The binder covers a helical surface of the polymerase beta nucleotidyltransferase domain-containing protein from Azospirillum, where acidic side chains lie beside exposed hydrophobic ones. It is a nanobody, numbered sequentially along its chain rather than by an antibody scheme. All structures and changes in binding described here come from computation, not measurement.

Target sequence: MDTAPQTRAAIAAFRQGAEAVFGSRLESILLFGSRSRDDYTDESDLDLAVILKDEPADPLEEADRVMDIAFVPTMEAGRIVQPFVWSARTLRTSQHPLIRTVREQGVPV

Starting nanobody: QVQLVESGGGLVQAGGSLRLSCAASGSTIRGYIMGWYRQAPGKQRELVAAISPLGTTQYADSVKGRFTLSRDNAKNTVYLQMNSLKPEDTAVYYCNVVGSTEYWGQGTQVTVSS

Here is the predicted structure of the unmutated complex.
Amino acid sequence: MDTAPQTRAAIAAFRQGAEAVFGSRLESILLFGSRSRDDYTDESDLDLAVILKDEPADPLEEADRVMDIAFVPTMEAGRIVQPFVWSARTLRTSQHPLIRTVREQGVPV
Amino acid sequence: QVQLVESGGGLVQAGGSLRLSCAASGSTIRGYIMGWYRQAPGKQRELVAAISPLGTTQYADSVKGRFTLSRDNAKNTVYLQMNSLKPEDTAVYYCNVVGSTEYWGQGTQVTVSS
């Protein structure tokens, strides 16, 4: 996992925002993609999956919310914080290749 | 595949105003952070303003208080209102999805005369 100070700061800012927006709905945040493996660069996106306990009524609204949470970390870190949001059930059961990657490689942050 | 078309540039006197438009086609921009950038001759392209899907904005220090970024998701369009223009605002202005290197259009020239 990337432990650079800038990466840690961006993750912390994102986590604070997700906690404020989702509260008790928030189950976990998972880092995945190249930064969860050792094949990242300084310009790699910071891929963060927000896992919610409940099934969202409007998945597009939740996607907008996590992108808004990523806005300040992205602007301040100089790196793209790329957020995703899924329910815990979807993370557990989906066969979508991206979600399988998160399930298999995601690291709690 | 999204295509972004910038318009609204031109020649204005210092202290004047322009409104730039960024019209998107091929895909919706509603879920993305959209940005306006500018590039003066011999300089690197710089981010001037950004807007989140829910309308949160951030501006470069050099334009704060003078430029206002807004979006109209129904029209798939982003606008940059530029007031109190200065000669140093002279540049080609581009819009893009923040984080993308792919969707650069031709831009729109803004020239501010003293």
């Amino acid at each position: 996992m990337d432990t650079a100070p800038q990466t840690r700061a961006a993750i912390a800012a994102f986590r604070q925002g997700a906690e404020a927006v989702f509260g008790s709905r928030l189950e976990s945040i998972l880092l995945f993609g190249s930064r969860s493996r050792d094949d990242y660069t300084d310009e790699s996106d910071l891929d963060l999956a927000v896992i919610l306990k409940d099934e969202p009524a409007d998945p597009l609204e939740e996607a907008d919310r996590v992108m808004d949470i990523a806005f300040v970390p992205t602007m301040e870190a100089g790196r793209i914080v790329q957020p995703f949001v899924w329910s815990a059930r979807t993370l557990r059961t989906s066969q979508h290749p991206l979600i399988r990657t998160v399930r298999e490689q995601g690291v709690p942050v | 595949q999204v295509q972004l078309v910038e318009s609204g540039g031109g020649l204005v006197q210092a202290g004047g105003s322009l409104r730039l438009s960024c019209a998107a086609s091929g895909s919706t921009i509603r879920g993305y952070i959209m940005g306006w950038y500018r590039q003066a001759p011999g300089k690197q392209r710089e981010l001037v303003a950004a807007i989140s899907p829910l309308g949160t904005t951030q501006y470069a220090d050099s334009v704060k208080g003078r430029f206002t970024l807004s979006r109209d998701n129904a029209k798939n369009t982003v606008y940059l209102q530029m007031n109190s223009l200065k000669p140093e605002d002279t540049a080609v202005y581009y819009c893009n999805v923040v984080g993308s290197t792919e969707y650069w259009g031709q831009g729109t020239q803004v020239t501010v005369s003293s």

The starting nanobody meets the target from Asp64 to Met75 using all three complementarity-determining regions (CDRs), chiefly CDR2. Each candidate is compared with the parent sequence, the best design up to that point, and edited positions always belong to the binder.

The first candidate changes serine 52 to phenylalanine and threonine 57 to glutamine, both in CDR2. Ser52 hydrogen-bonds to target Asp68 and rests against Phe71, which Thr57 only grazes. The candidate ranks lower. The nanobody docks differently, with Phe52 against target Gln82 and Phe84 and Gln57 making no lasting contact. Losing the serine hydroxyl may release the original pose, but the two effects cannot be separated.

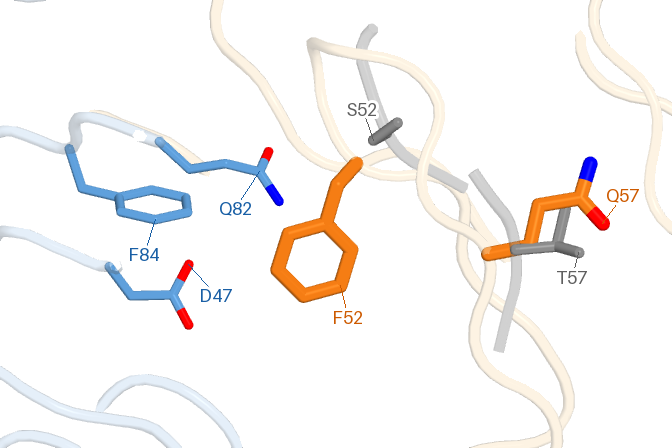
Serine 52 to phenylalanine and threonine 57 to glutamine near target Asp47, Gln82 and Phe84, with the parent superimposed, old side chains gray, new ones orange and target residues blue. In every panel, a dashed line is a polar contact in that particular model; a bond that most other predictions lack is treated as absent in the text.

The next edit, alanine 50 to leucine, enlarges a CDR2 side chain that lies against target Phe71. Predicted binding is much worse, and no reliable pose emerges. The space beside the aromatic ring probably cannot hold a leucine.

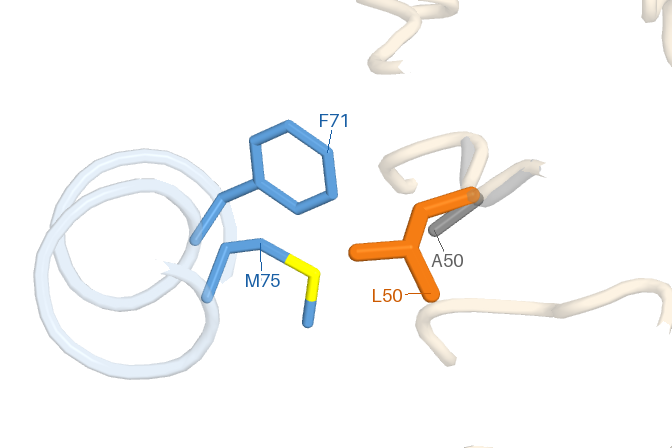
Alanine 50 to leucine, overlaid on the parent pose, with target Phe71 and Met75.

Glutamine 58 to arginine alters a CDR2 residue that contacts target Phe71 and Met75. This candidate ranks far lower and cannot be placed with confidence. A longer, charged side chain may be hard to accommodate on this hydrophobic patch.

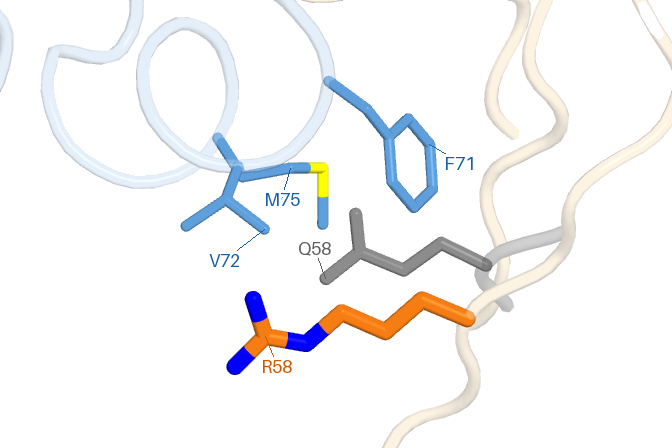
Glutamine 58 to arginine, with target Phe71, Val72 and Met75.

Isoleucine 51 to tyrosine replaces a CDR2 residue that only brushes target Phe71. The nanobody is predicted to bind worse. It adopts another pose, in which the Tyr51 backbone hydrogen-bonds to target His96. This position usually faces the nanobody core, so a larger ring might distort the loop.

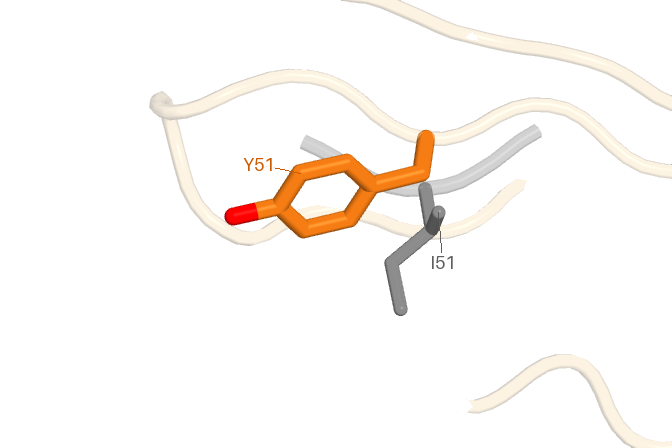
Isoleucine 51 to tyrosine, with the parent superimposed and no target residue near enough to draw.

Another candidate pairs alanine 50 to proline with proline 53 to isoleucine. In the parent sequence, Ala50 touches target Phe71, while Pro53 sits against Asp64 and Met67. The pair ranks much lower, and its placement is uncertain. Adding one proline and removing another could reshape CDR2, though neither edit is tested alone.

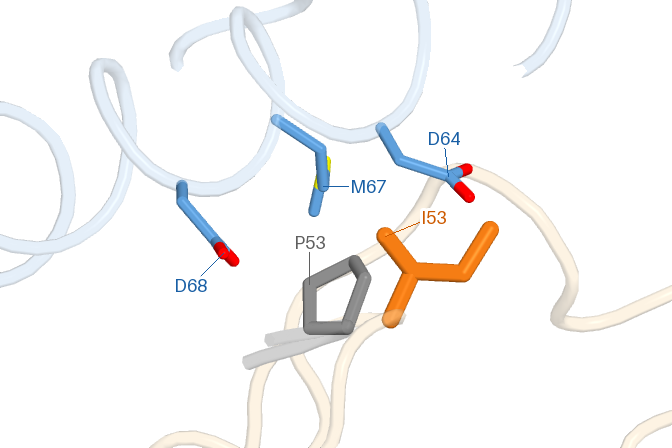
Proline 53 to isoleucine, with target Asp64, Met67 and Asp68.

In CDR1, arginine 30 to asparagine replaces the residue that forms a salt bridge with target Asp64. Binding is predicted to be far worse, with no dependable pose. Asparagine is short and neutral, so the loss of the charge pair is a likely cause.

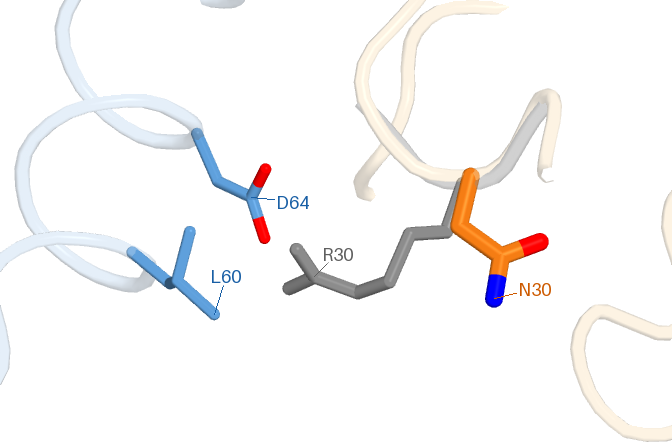
Arginine 30 to asparagine, overlaid on the parent pose, with target Leu60 and Asp64.

Glycine 31 to arginine adds a side chain where CDR1 lightly touches target Asp64 and Met67. The result ranks lower. Arg31 skims target Leu60, Ala63, Asp64 and Met67 without forming a salt bridge, apparently adding bulk with little in return.

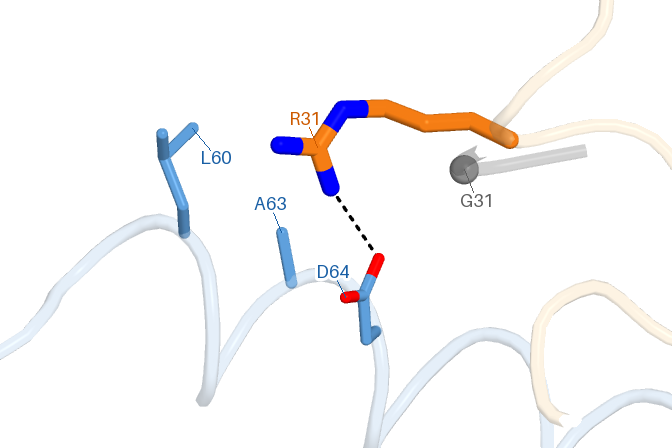
Glycine 31 to arginine, with target Leu60, Ala63 and Asp64.

Threonine 57 to proline edits a CDR2 position in marginal contact with target Phe71. The candidate is predicted to bind much worse, and the model finds no convincing pose. So slight a contact hardly explains this, but proline may disturb the strand carrying the neighboring contact residues.

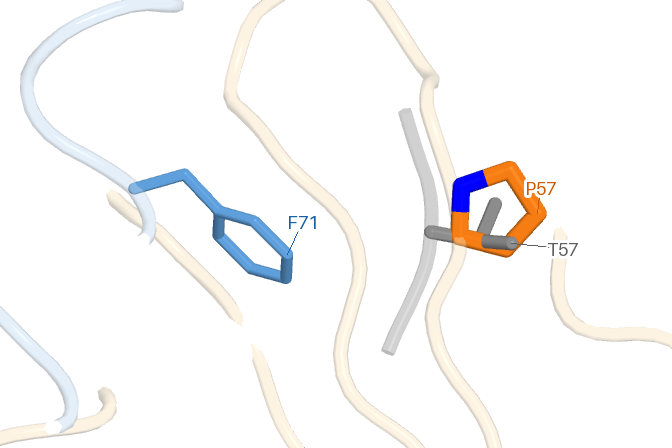
Threonine 57 to proline, with target Phe71.

Isoleucine 33 to glutamate changes a CDR1 side chain nestled against target Met67 and Phe71. It ranks far lower and yields no trustworthy complex. The edit presumably puts a negative charge into a hydrophobic contact on an already acidic helix.

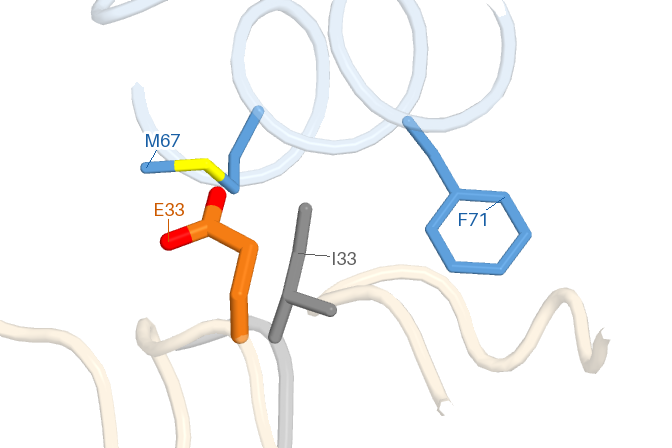
Isoleucine 33 to glutamate, overlaid on the parent pose, with target Met67 and Phe71.

Arginine 30 to serine is next combined with threonine 57 to tyrosine. The arginine pairs with target Asp64, and the threonine grazes Phe71. Predicted binding is again much worse, and the pose is unresolved. Loss of the salt bridge could suffice, although the tyrosine may contribute.

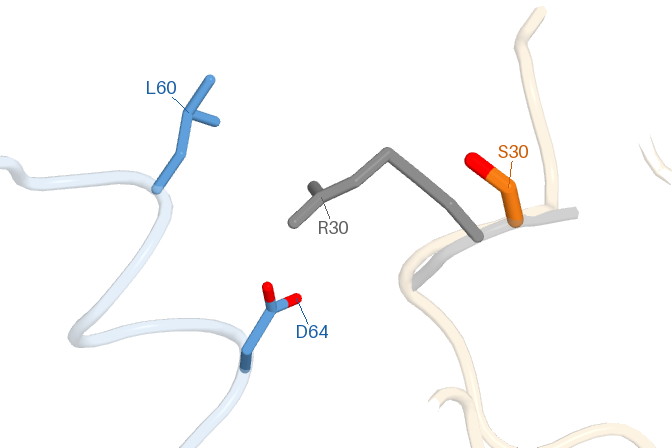
Arginine 30 to serine, with target Leu60 and Asp64.

Arginine 30 to glutamine puts a fairly long, neutral side chain in place of the partner of target Asp64. This candidate also ranks far lower, without a reliable pose. The three replacements at this position together suggest that polarity is insufficient and that arginine's charge and reach matter.

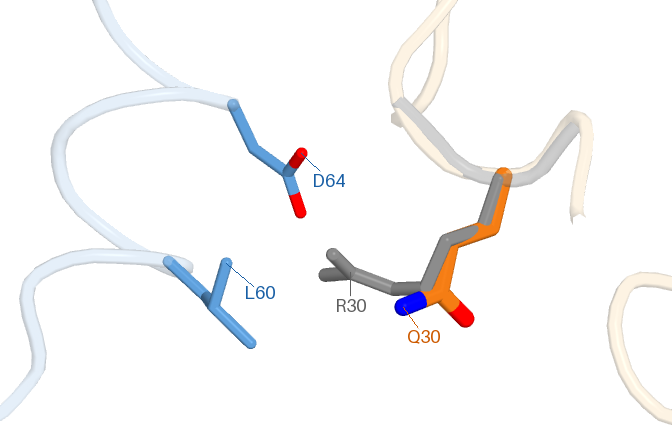
Arginine 30 to glutamine, overlaid on the parent pose, with target Leu60 and Asp64.

In CDR3, serine 100 to lysine changes a residue with no persistent target contact. The candidate is predicted to bind better and becomes the parent sequence, the first edit to be kept. Lys100 just reaches Asp45 in a target loop. The contact is light, but attraction between opposite charges plausibly accounts for the gain.

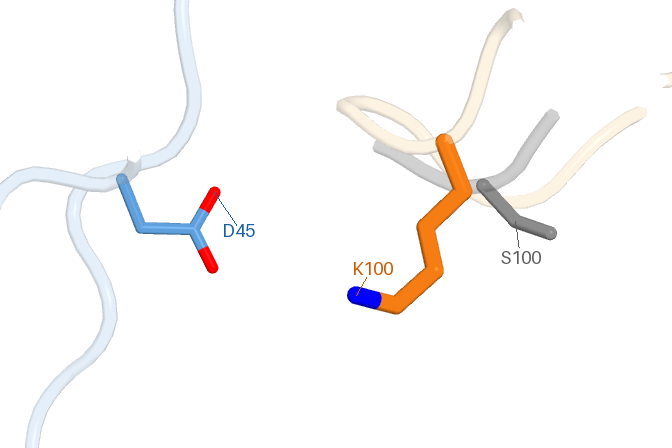
Serine 100 to lysine, with target Asp45.

The following candidate changes serine 52 to isoleucine and glycine 99 to glutamate. Ser52 hydrogen-bonds to target Asp68 and contacts Phe71, while Gly99 in CDR3 brushes Ile80. It ranks much lower, with no well-defined pose. Isoleucine cannot make the hydrogen bond, and glutamate brings charge toward a hydrophobic residue, so either could be responsible.

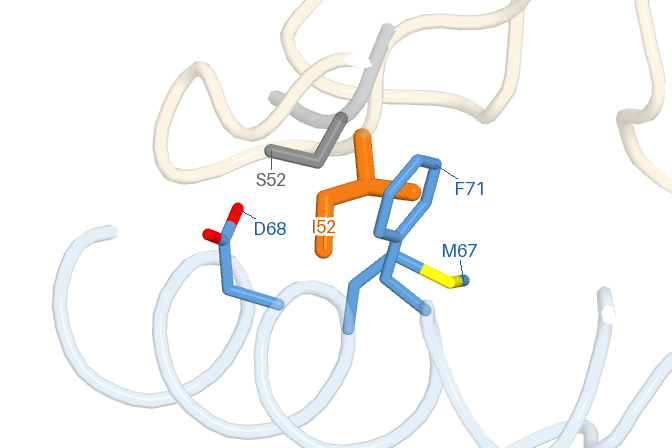
Serine 52 to isoleucine, overlaid on the parent pose, with target Met67, Asp68 and Phe71.

Threonine 56 to arginine comes together with glycine 99 to phenylalanine. Thr56 in CDR2 hydrogen-bonds to target Asp68 and lies against Phe71, whereas Gly99 scarcely meets Ile80. The combination ranks higher, and both edits enter the parent sequence. Arg56 hydrogen-bonds to the backbone of target Asp68 and rests on that residue and Phe71. Phe99 spreads across target Thr74, Met75, Gly78, Arg79 and Ile80, and binder Lys100 now also leans on Ile80. Filling the space where the helix meets the loop is a plausible benefit, but this comparison cannot apportion the credit.

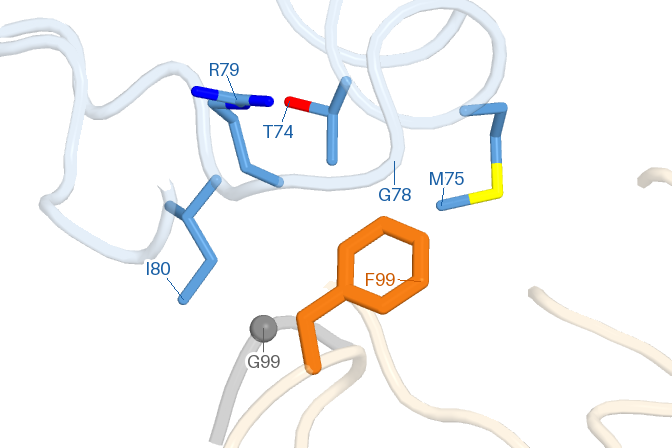
Glycine 99 to phenylalanine, with target Thr74, Met75, Gly78, Arg79 and Ile80.

Glycine 31 to serine introduces a small side chain at the light CDR1 contact with target Asp64 and Met67. The nanobody is predicted to bind worse. Ser31 makes the same faint contacts, which leaves the decline unexplained. Since arginine also ranks lower here, the loop may need the backbone freedom of glycine.

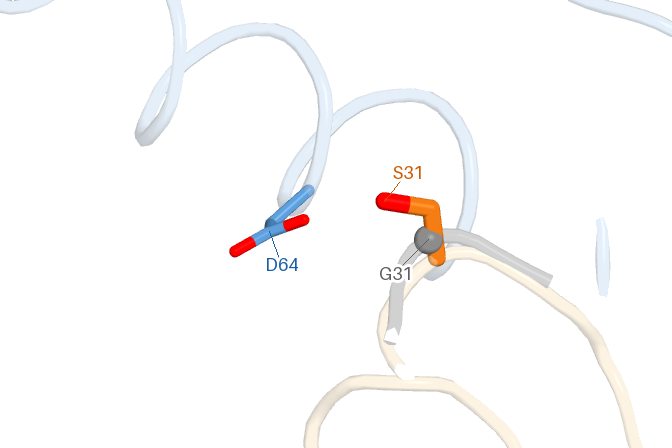
Glycine 31 to serine, with target Asp64.

Phenylalanine 99 to proline replaces the ring that covers target Thr74, Met75 and Gly78 through Ile80. The candidate ranks far lower. Pro99 keeps most of these partners but loses Met75. Binder Leu47 picks up a contact with that methionine, while the salt bridge that Lys100 makes with target Asp45 in the parent sequence disappears. Proline probably fills the site less well and redirects the adjacent lysine.

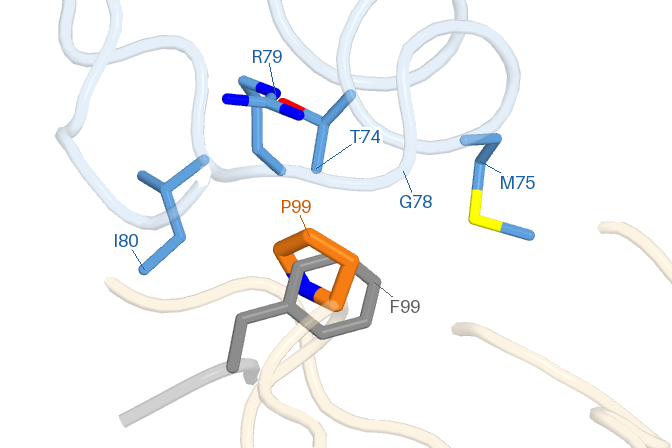
Phenylalanine 99 to proline, with target Thr74, Met75, Gly78, Arg79 and Ile80.

Arginine 56 to asparagine shortens a residue that hydrogen-bonds to the backbone of target Asp68 and lies against Asp68 and Phe71. This candidate is predicted to bind better, and the edit is kept. Asn56 hydrogen-bonds to Asp68 and contacts Phe71, much as the original threonine does. A compact polar group seems to suit the site better than a long cation, although asparagine and threonine are never compared directly.

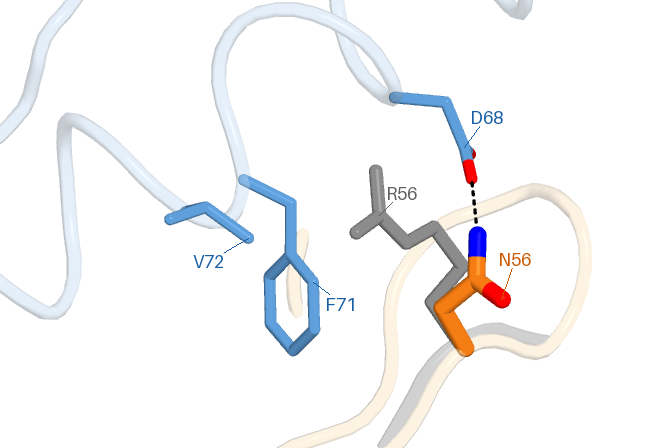
Arginine 56 to asparagine, with target Asp68, Phe71 and Val72.

The best design thus carries threonine 56 to asparagine, glycine 99 to phenylalanine and serine 100 to lysine. It ranks far higher than the starting nanobody, and its interface is modelled with confidence.

Final nanobody: QVQLVESGGGLVQAGGSLRLSCAASGSTIRGYIMGWYRQAPGKQRELVAAISPLGNTQYADSVKGRFTLSRDNAKNTVYLQMNSLKPEDTAVYYCNVVFKTEYWGQGTQVTVSS

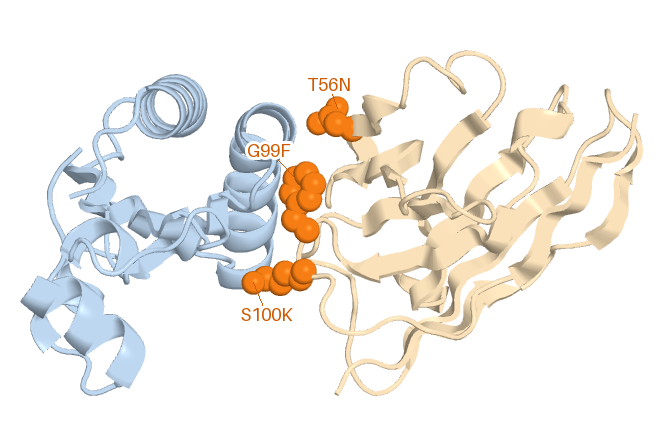
The final complex, with the target pale blue, the binder pale orange and side chains that differ from the start as orange spheres.

The predictions favor a binder that surrounds target Phe71 and its neighbors Met67 and Met75 with close-fitting, uncharged side chains: hydrophobic Ile33, small Ala50 and neutral Gln58. Target Asp68 is best served by short hydrogen-bonding groups at binder positions 52 and 56, together with the Leu54 backbone, while Pro53 lies against the same helix. Positive charge is favored where it can meet an aspartate, with binder Arg30 paired to target Asp64 and Lys100 to Asp45. An aromatic ring at position 99 suits the target surface from Thr74 into the following loop.

The predictions argue against neutral replacements for Arg30, a side chain at position 31, added bulk at 50 or 51, charge at 33 or 58, and proline at 57 or 99. Large hydrophobic residues at 52 also look unfavorable, though they appear only alongside other edits.